# Designing a minibinder against a Bacillus MazG-like protein

The target is a MazG-like family protein from Bacillus.

Target sequence: MIKNDQIKVEDFILKHNLKTSIETRMLDLLSEIGELAKEVLKGNSYGTNSLVLTEDWADELGDVYFAVLCLAIESDVNIHQALNDTIEKYNKRIAVKSNPGSE

Starting binder: MTYPEAFRRAARAVFDLLGKIASGDSSPEELREAYREVVRAIDEAERFDPEARFLKWLRRRKR

In silico complex, binder last:
Amino acid sequence: MIKNDQIKVEDFILKHNLKTSIETRMLDLLSEIGELAKEVLKGNSYGTNSLVLTEDWADELGDVYFAVLCLAIESDVNIHQALNDTIEKYNKRIAVKSNPGSE
Amino acid sequence: MTYPEAFRRAARAVFDLLGKIASGDSSPEELREAYREVVRAIDEAERFDPEARFLKWLRRRKR
């Protein structure tokens, strides 16, 4: 059985007693965004080349995804449901822009 | 320095770096300095939040 990604991370947090505050998760996420930015700088030689992402990019995305899932867990959000709602919202907005005010 | 001040500095540093990357008109040295400020500001904020420091250690790569 393939576990939901949020359940995998929740199991990890419980196993290692890593439950913490939303504020701590926010700082951790902010730090991960900085690491993503560093990978972009590495990939474009600090602005001197076109961007070619390094093999570390996938690792940094994994860390960011983990941090977002942790934030969802600590705030009691089902991230899968939240994503589906977001996609539906965006679909409606795109549909309105294509047909503004149509009855 | 207080924790809210340190957190604000860290957020400002990250958004400043992102803005410089997006604009594409910063020199390599300006980008290096912007990233150094991110590192300093995050490290300072983590002094107020040992759990966040531990989480960063857990996922740390060299540099």
């Amino acid at each position: 059985m393939i576990k939901n990604d949020q359940i995998k991370v929740e199991d990890f947090i419980l196993k290692h007693n890593l439950k913490t505050s939303i504020e701590t998760r926010m700082l951790d996420l902010l730090s991960e965004i900085g690491e993503l930015a560093k990978e972009v700088l590495k990939g474009n030689s600090y602005g001197t080349n076109s961007l070619v992402l390094t093999e570390d990019w996938a690792d940094e995305l994994g860390d960011v995804y983990f941090a977002v899932l942790c934030l969802a867990i600590e705030s009691d959000v089902n991230i899968h449901q939240a994503l589906n709602d977001t996609i539906e919202k965006y679909n409606k907005r795109i549909a309105v822009k294509s047909n503004p005010g149509s009855e | 320095m207080t924790y809210p001040e340190a957190f604000r500095r860290a957020a400002r540093a990250v958004f400043d770096l992102l803005g410089k990357i997006a604009s594409g008109d910063s020199s390599p040295e300006e980008l290096r300095e912007a990233y150094r400020e991110v590192v300093r500001a995050i490290d300072e904020a983590e002094r107020f939040d040992p759990e966040a420091r531990f989480l960063k250690w857990l996922r740390r790569r060299k540099r």

All structures and binding outcomes here are model predictions, which experiments might not bear out.

## The target's acidic patch

Trial 1 makes two edits to the starting binder, our initial template: Leu17Arg and Arg59Asn. Leu17, in helix 1, rests on target Ala37 and Leu41. Arg59, in helix 3, forms salt bridges with target Asp28 and Glu32, hydrogen-bonds to Ser31 and the Asp28 backbone, and lies against Asp63. The variant ranks far worse, and no reliable complex emerges. Placing charge on a hydrophobic surface and withdrawing it from an acidic one could each be costly.

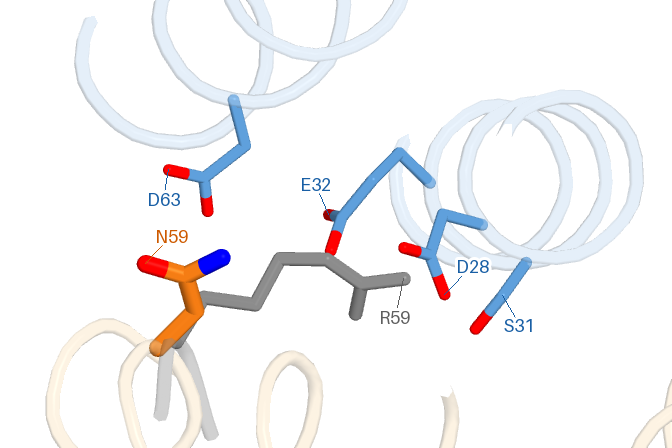
Arg59Asn near target Asp28, Ser31, Glu32 and Asp63, with the old side chain gray, the new one orange and target residues blue. The close-ups each come from a single predicted structure, whose polar contacts are dashed; the text counts only contacts that most of the models share.

Trial 2 combines Tyr35Ala with Arg59Glu, replacing the same arginine and a helix 2 tyrosine that leans on target Lys38. This pair also ranks far worse, with an uncertain binding position. The target's carboxylates would probably repel Glu59, though the tyrosine's loss may matter too.

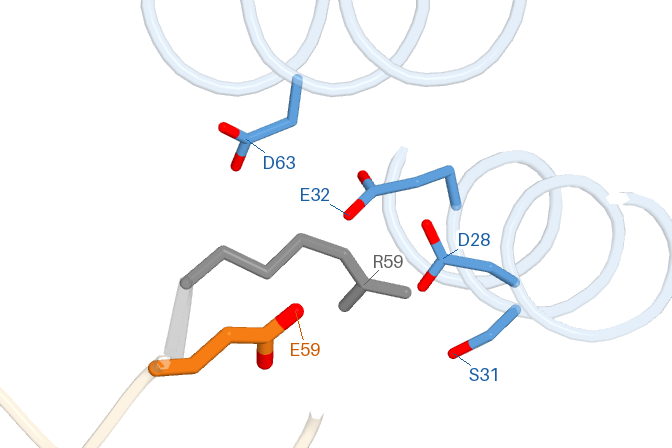
Arg59Glu, overlaid on the template's pose, with target Asp28, Ser31, Glu32 and Asp63.

Trial 3 pairs Arg59Lys with Glu51Val, whose helix 3 glutamate hydrogen-bonds to target Thr20. The design ranks better and becomes the template. Lys59 keeps the salt bridges to target Asp28 and Glu32, while Val51 nestles against target Leu18 and Thr20. Binder Tyr35 and Asp49 gain hydrogen bonds to target Glu35 and Thr20, respectively, although some packing around target Leu27 and Asp28 disappears. Retaining charge while adding nonpolar contact plausibly helps, but neither edit can be credited alone.

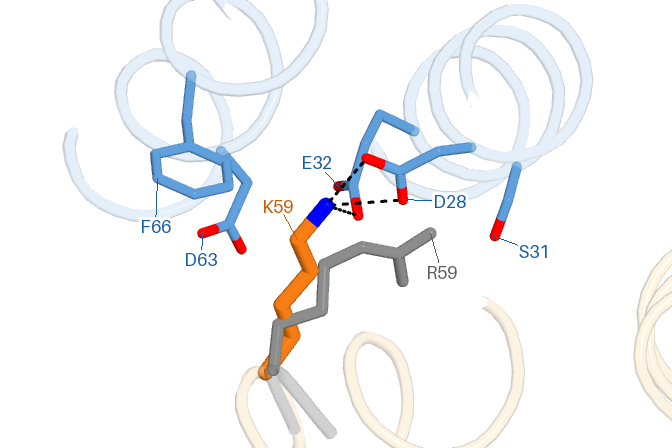
Arg59Lys with target Asp28, Ser31, Glu32, Asp63 and Phe66.

Trial 4, Lys59Phe, replaces the lysine bridging target Asp28 and Glu32. It ranks far worse, and the model cannot place the binder with confidence. Every variant lacking a positive charge here has fared poorly, suggesting that this patch needs a cation.

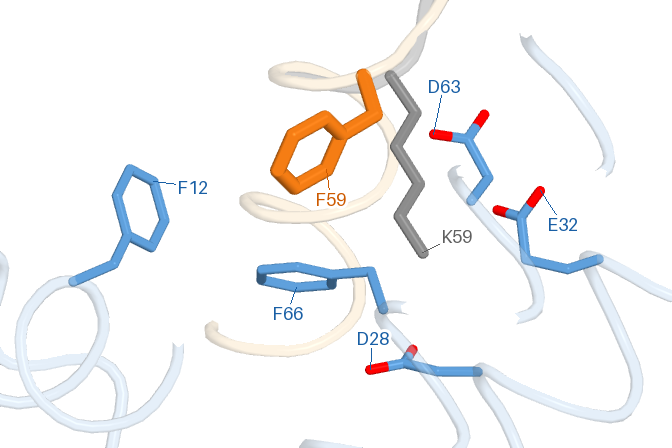
Lys59Phe among target Phe12, Asp28, Glu32, Asp63 and Phe66.

## The middle of the binder's helix 2

Trial 5 makes Tyr35Ala alone, removing the side chain that touches target Lys38 and now hydrogen-bonds to target Glu35. The result ranks far worse. Ala35 has no consistent partner, and the binder shifts: helix 1 gains contacts at target Glu23 and Thr24 but loses Ile33 and Ala37. Alanine is probably too short to hold this region in place.

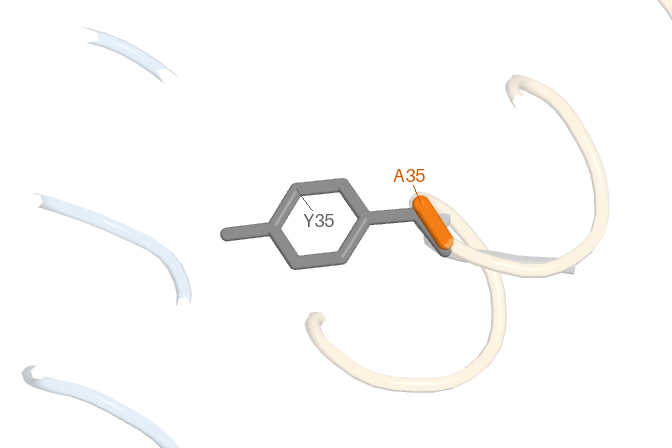
Tyr35Ala, with the old binder overlaid on the new pose and no target residue near enough to show.

In trial 6, Arg32Leu replaces an arginine lying against target Tyr46. This too ranks far worse. Leu32 finds no lasting contact, and helix 1 shifts much as before. Arginine's length and charged tip may suit the aromatic ring in a way leucine cannot.

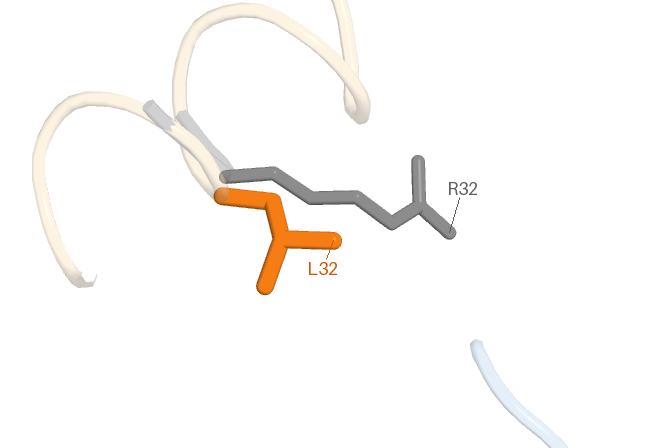
Arg32Leu, with the old binder overlaid on the new pose and no target residue within drawing range.

Trial 7 tries Tyr35Thr at the contact with target Glu35 and Lys38, and ranks far worse. Thr35 fails to engage the target steadily, although binder Tyr3 and Arg61 gain polar contacts elsewhere. A hydroxyl seems insufficient without the reach to deliver it.

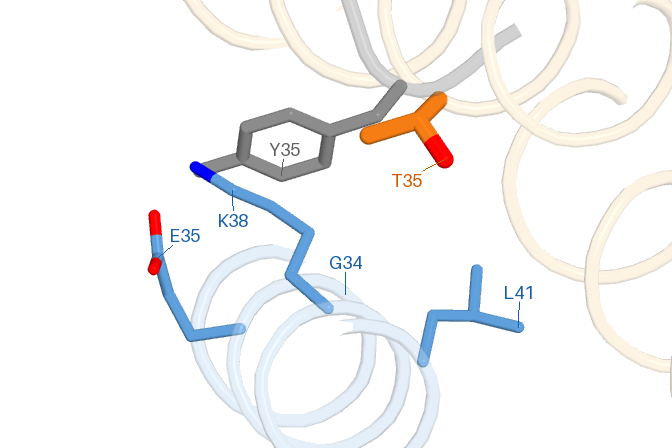
Tyr35Thr with target Gly34, Glu35, Lys38 and Leu41.

## Around the target's Leu27 and Leu30

Trial 8, Ala11His, enlarges a helix 1 residue that only grazes target Leu30. The design ranks far worse and has no dependable pose. The sparse contact may reflect a narrow gap that cannot admit a ring.

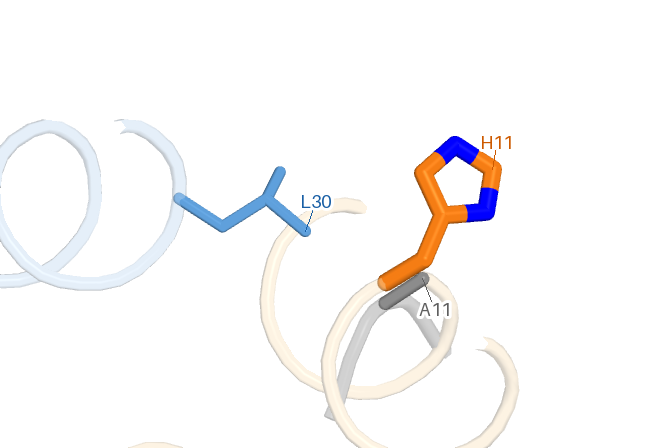
Ala11His beside target Leu30.

Trial 9 makes Ala45Leu, where helix 2 sits against target Leu27. Again the ranking is far worse, with the complex left uncertain. Leucine matches the surface chemically, so crowding is the likelier explanation.

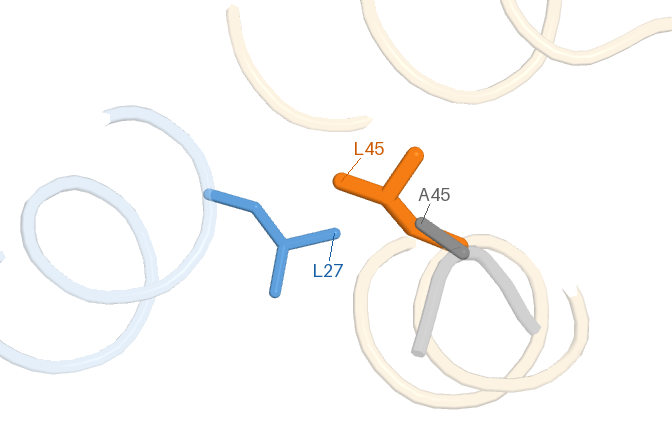
Ala45Leu beside target Leu27.

Trial 10, Glu46Ala, trims the next residue, which brushes target Leu27 and Ser31. It ranks better, and Ala46 joins the template. The alanine only skims Leu27, but binder Tyr3 gains a hydrogen bond to target Thr24, and binder Tyr35 settles against target Glu35. Shedding bulk and negative charge near an acidic face may improve the overall seating.

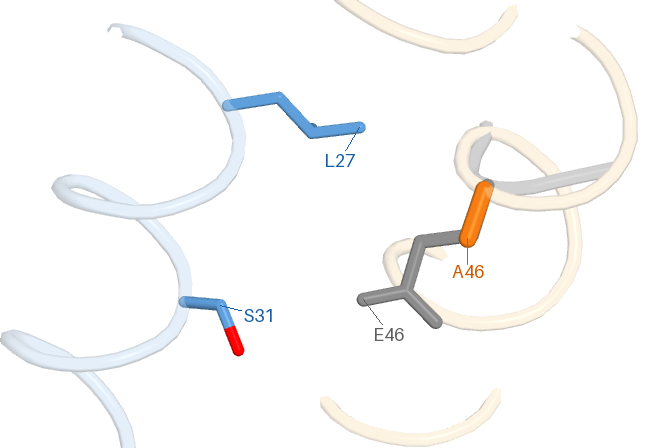
Glu46Ala with target Leu27 and Ser31.

In trial 11, Ala46Ile enlarges that light contact with target Leu27. The variant ranks far worse, with no convincing placement. Since isoleucine is also uncharged, alanine's advantage probably involves its small size or stronger preference for helices.

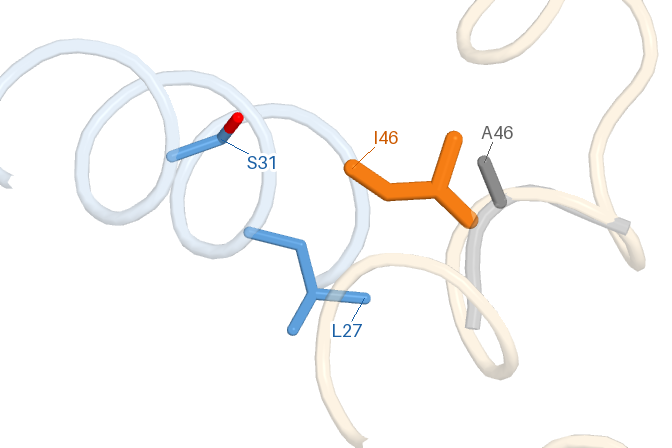
Ala46Ile with target Leu27 and Ser31.

## Along the binder's helices 1 and 2

Trial 12 revisits the arginine against target Tyr46 with Arg32Met. It ranks far worse. Met32 still reaches the ring, yet helix 1 loses contact with target Ile33 and Ala37. Length alone apparently cannot replace arginine.

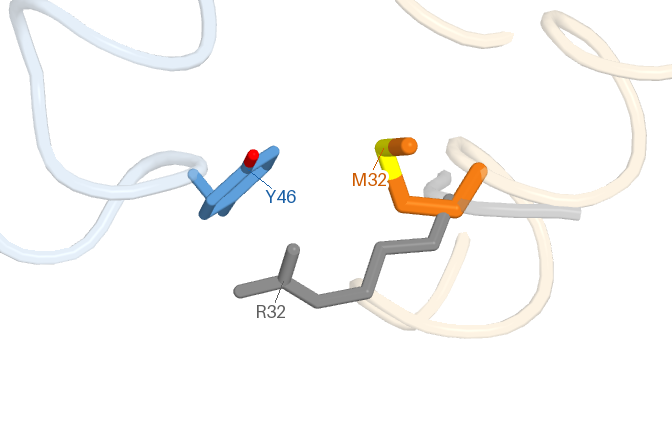
Arg32Met beside target Tyr46.

Trial 13, Ala11Gln, changes the alanine at the edge of target Leu30. The design ranks worse, a smaller setback than histidine's. Gln11 makes the same marginal contact. Its flexibility may ease crowding, but its extra atoms earn no new interaction.

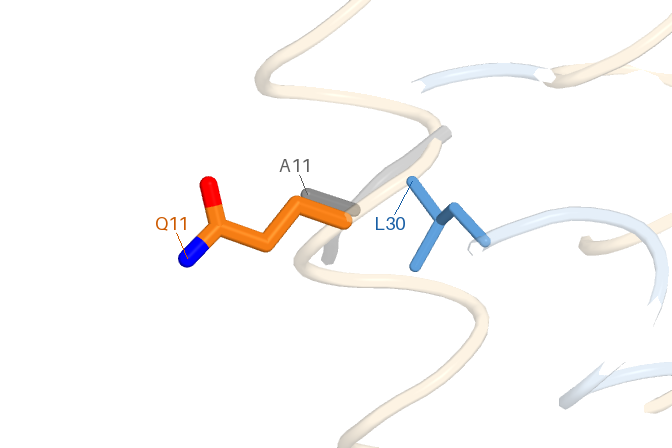
Ala11Gln beside target Leu30.

Trial 14 places another side chain at the target Tyr46 contact, through Arg32Trp. The ranking is far worse. Trp32 spreads across target Lys38, Leu41 and Tyr46, while helix 1 loses contacts with Ile33 and Leu41. A broader local contact can thus accompany a poorer overall fit. All three replacements lack arginine's charge, which may be what matters.

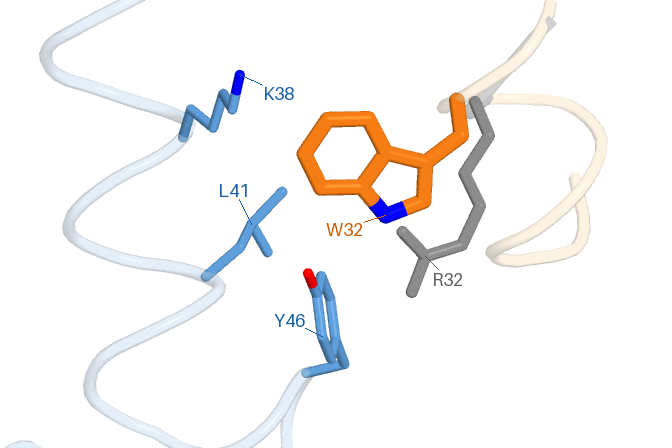
Arg32Trp with target Lys38, Leu41 and Tyr46, the old binder overlaid on the new pose.

Trial 15, Leu31Arg, alters a helix 2 leucine resting on target Leu41 and Tyr46. It ranks far worse. Arg31 keeps both partners, but binder Arg32 leaves Tyr46, and Lys59 loses its packing against target Glu32. The new charge may be unwelcome on a hydrophobic surface and beside another arginine.

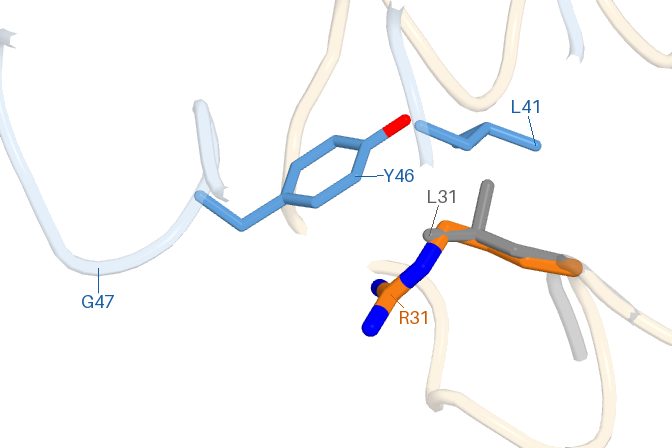
Leu31Arg with target Leu41, Tyr46 and Gly47.

In trial 16, Phe7Trp enlarges the helix 1 ring that covers target Met26 and Leu27. This variant ranks worse. Trp7 retains those contacts, reaches target Leu30 and hydrogen-bonds to the Glu23 backbone, so the contacts do not explain the decline.

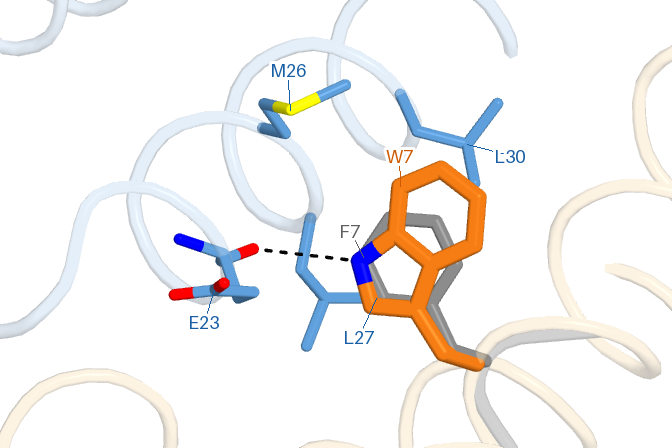
Phe7Trp with target Glu23, Met26, Leu27 and Leu30.

## Around the target's Lys38 and Tyr46

Trial 17, Tyr35Glu, replaces the tyrosine touching target Lys38 and hydrogen-bonding to target Glu35. The design ranks better and takes over as the template. The new glutamate lies along target Lys38, Leu41 and Tyr46 and hydrogen-bonds to Tyr46. Binder Val14 gains contact with target Gly34 and Leu17 with Leu41, while binder Leu18 leaves Ile33. Glutamate seems to supply the reach that alanine and threonine lack, and the nearby lysine may favor its charge.

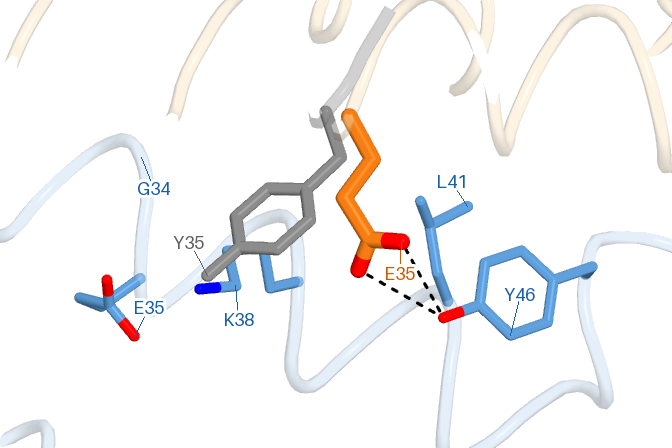
Tyr35Glu with target Gly34, Glu35, Lys38, Leu41 and Tyr46.

Trial 18, Pro28Asp, changes a helix 2 proline in glancing contact with target Tyr46 and Thr48. It ranks far worse. Asp28 of the binder meets Tyr46, but binder Leu17 loses target Leu41. Proline's rigidity may help position this end of the helix.

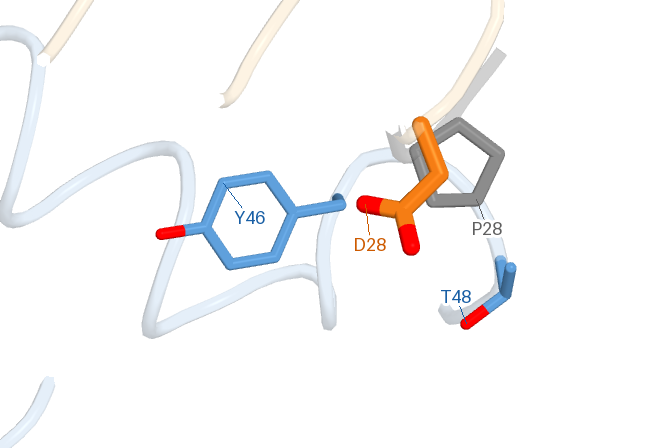
Pro28Asp with target Tyr46 and Thr48.

Trial 19 makes Glu35Phe, replacing the glutamate that lies against target Lys38 and Leu41 and hydrogen-bonds to Tyr46. The variant ranks far worse, and its pose is unreliable. Only tyrosine and glutamate have served well here, suggesting a need for both length and a polar tip.

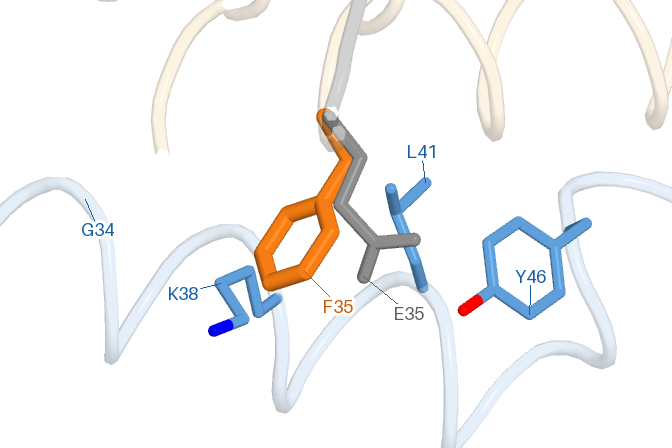
Glu35Phe, overlaid on the template's pose, with target Gly34, Lys38, Leu41 and Tyr46.

## What the target asks of a binder

The best design comes from trial 17 and carries Tyr35Glu, Glu46Ala, Glu51Val and Arg59Lys. It ranks far better than the start, with a confidently predicted interface.

Final binder: MTYPEAFRRAARAVFDLLGKIASGDSSPEELREAEREVVRAIDEAARFDPVARFLKWLKRRKR

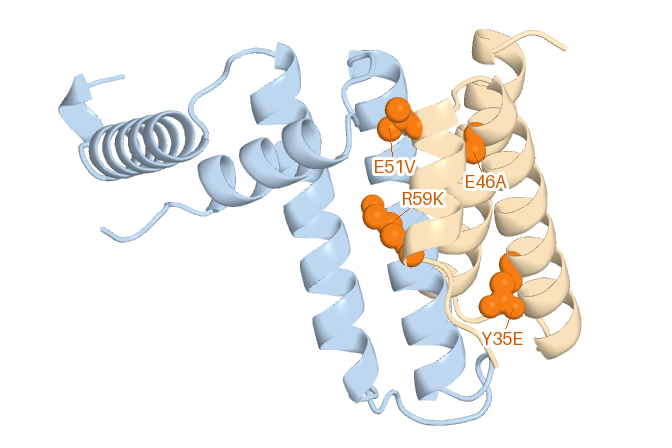
The final complex, with the target pale blue, the binder pale orange and side chains that differ from the start as orange spheres.

The predictions favor a hydrophobic core with well-placed polar contacts around it. Binder Phe7, Val14, Leu17, Ile21, Leu31 and Ile42 cover the target's nonpolar strip from Met26 to Leu41, while Val51 and Phe54 meet target Leu18. Binder Tyr3 and Asp49 hydrogen-bond to target Thr24, and Lys56 and Arg61 pair with target Glu35 and Glu60, respectively. Most of these were never edited individually.

The clearest modelled preferences are for a positive charge at binder position 59, facing target Asp28 and Glu32, and for a long, polar-tipped residue at 35, with glutamate the best tried. Near target Tyr46, the predictions favor keeping binder Pro28, Leu31 and Arg32. They also favor alanine at binder positions 11, 45 and 46, and phenylalanine over tryptophan at 7. They argue against filling small gaps with bulky residues, adding charge at binder position 31, or gaining a local contact at the expense of helix 1's fit.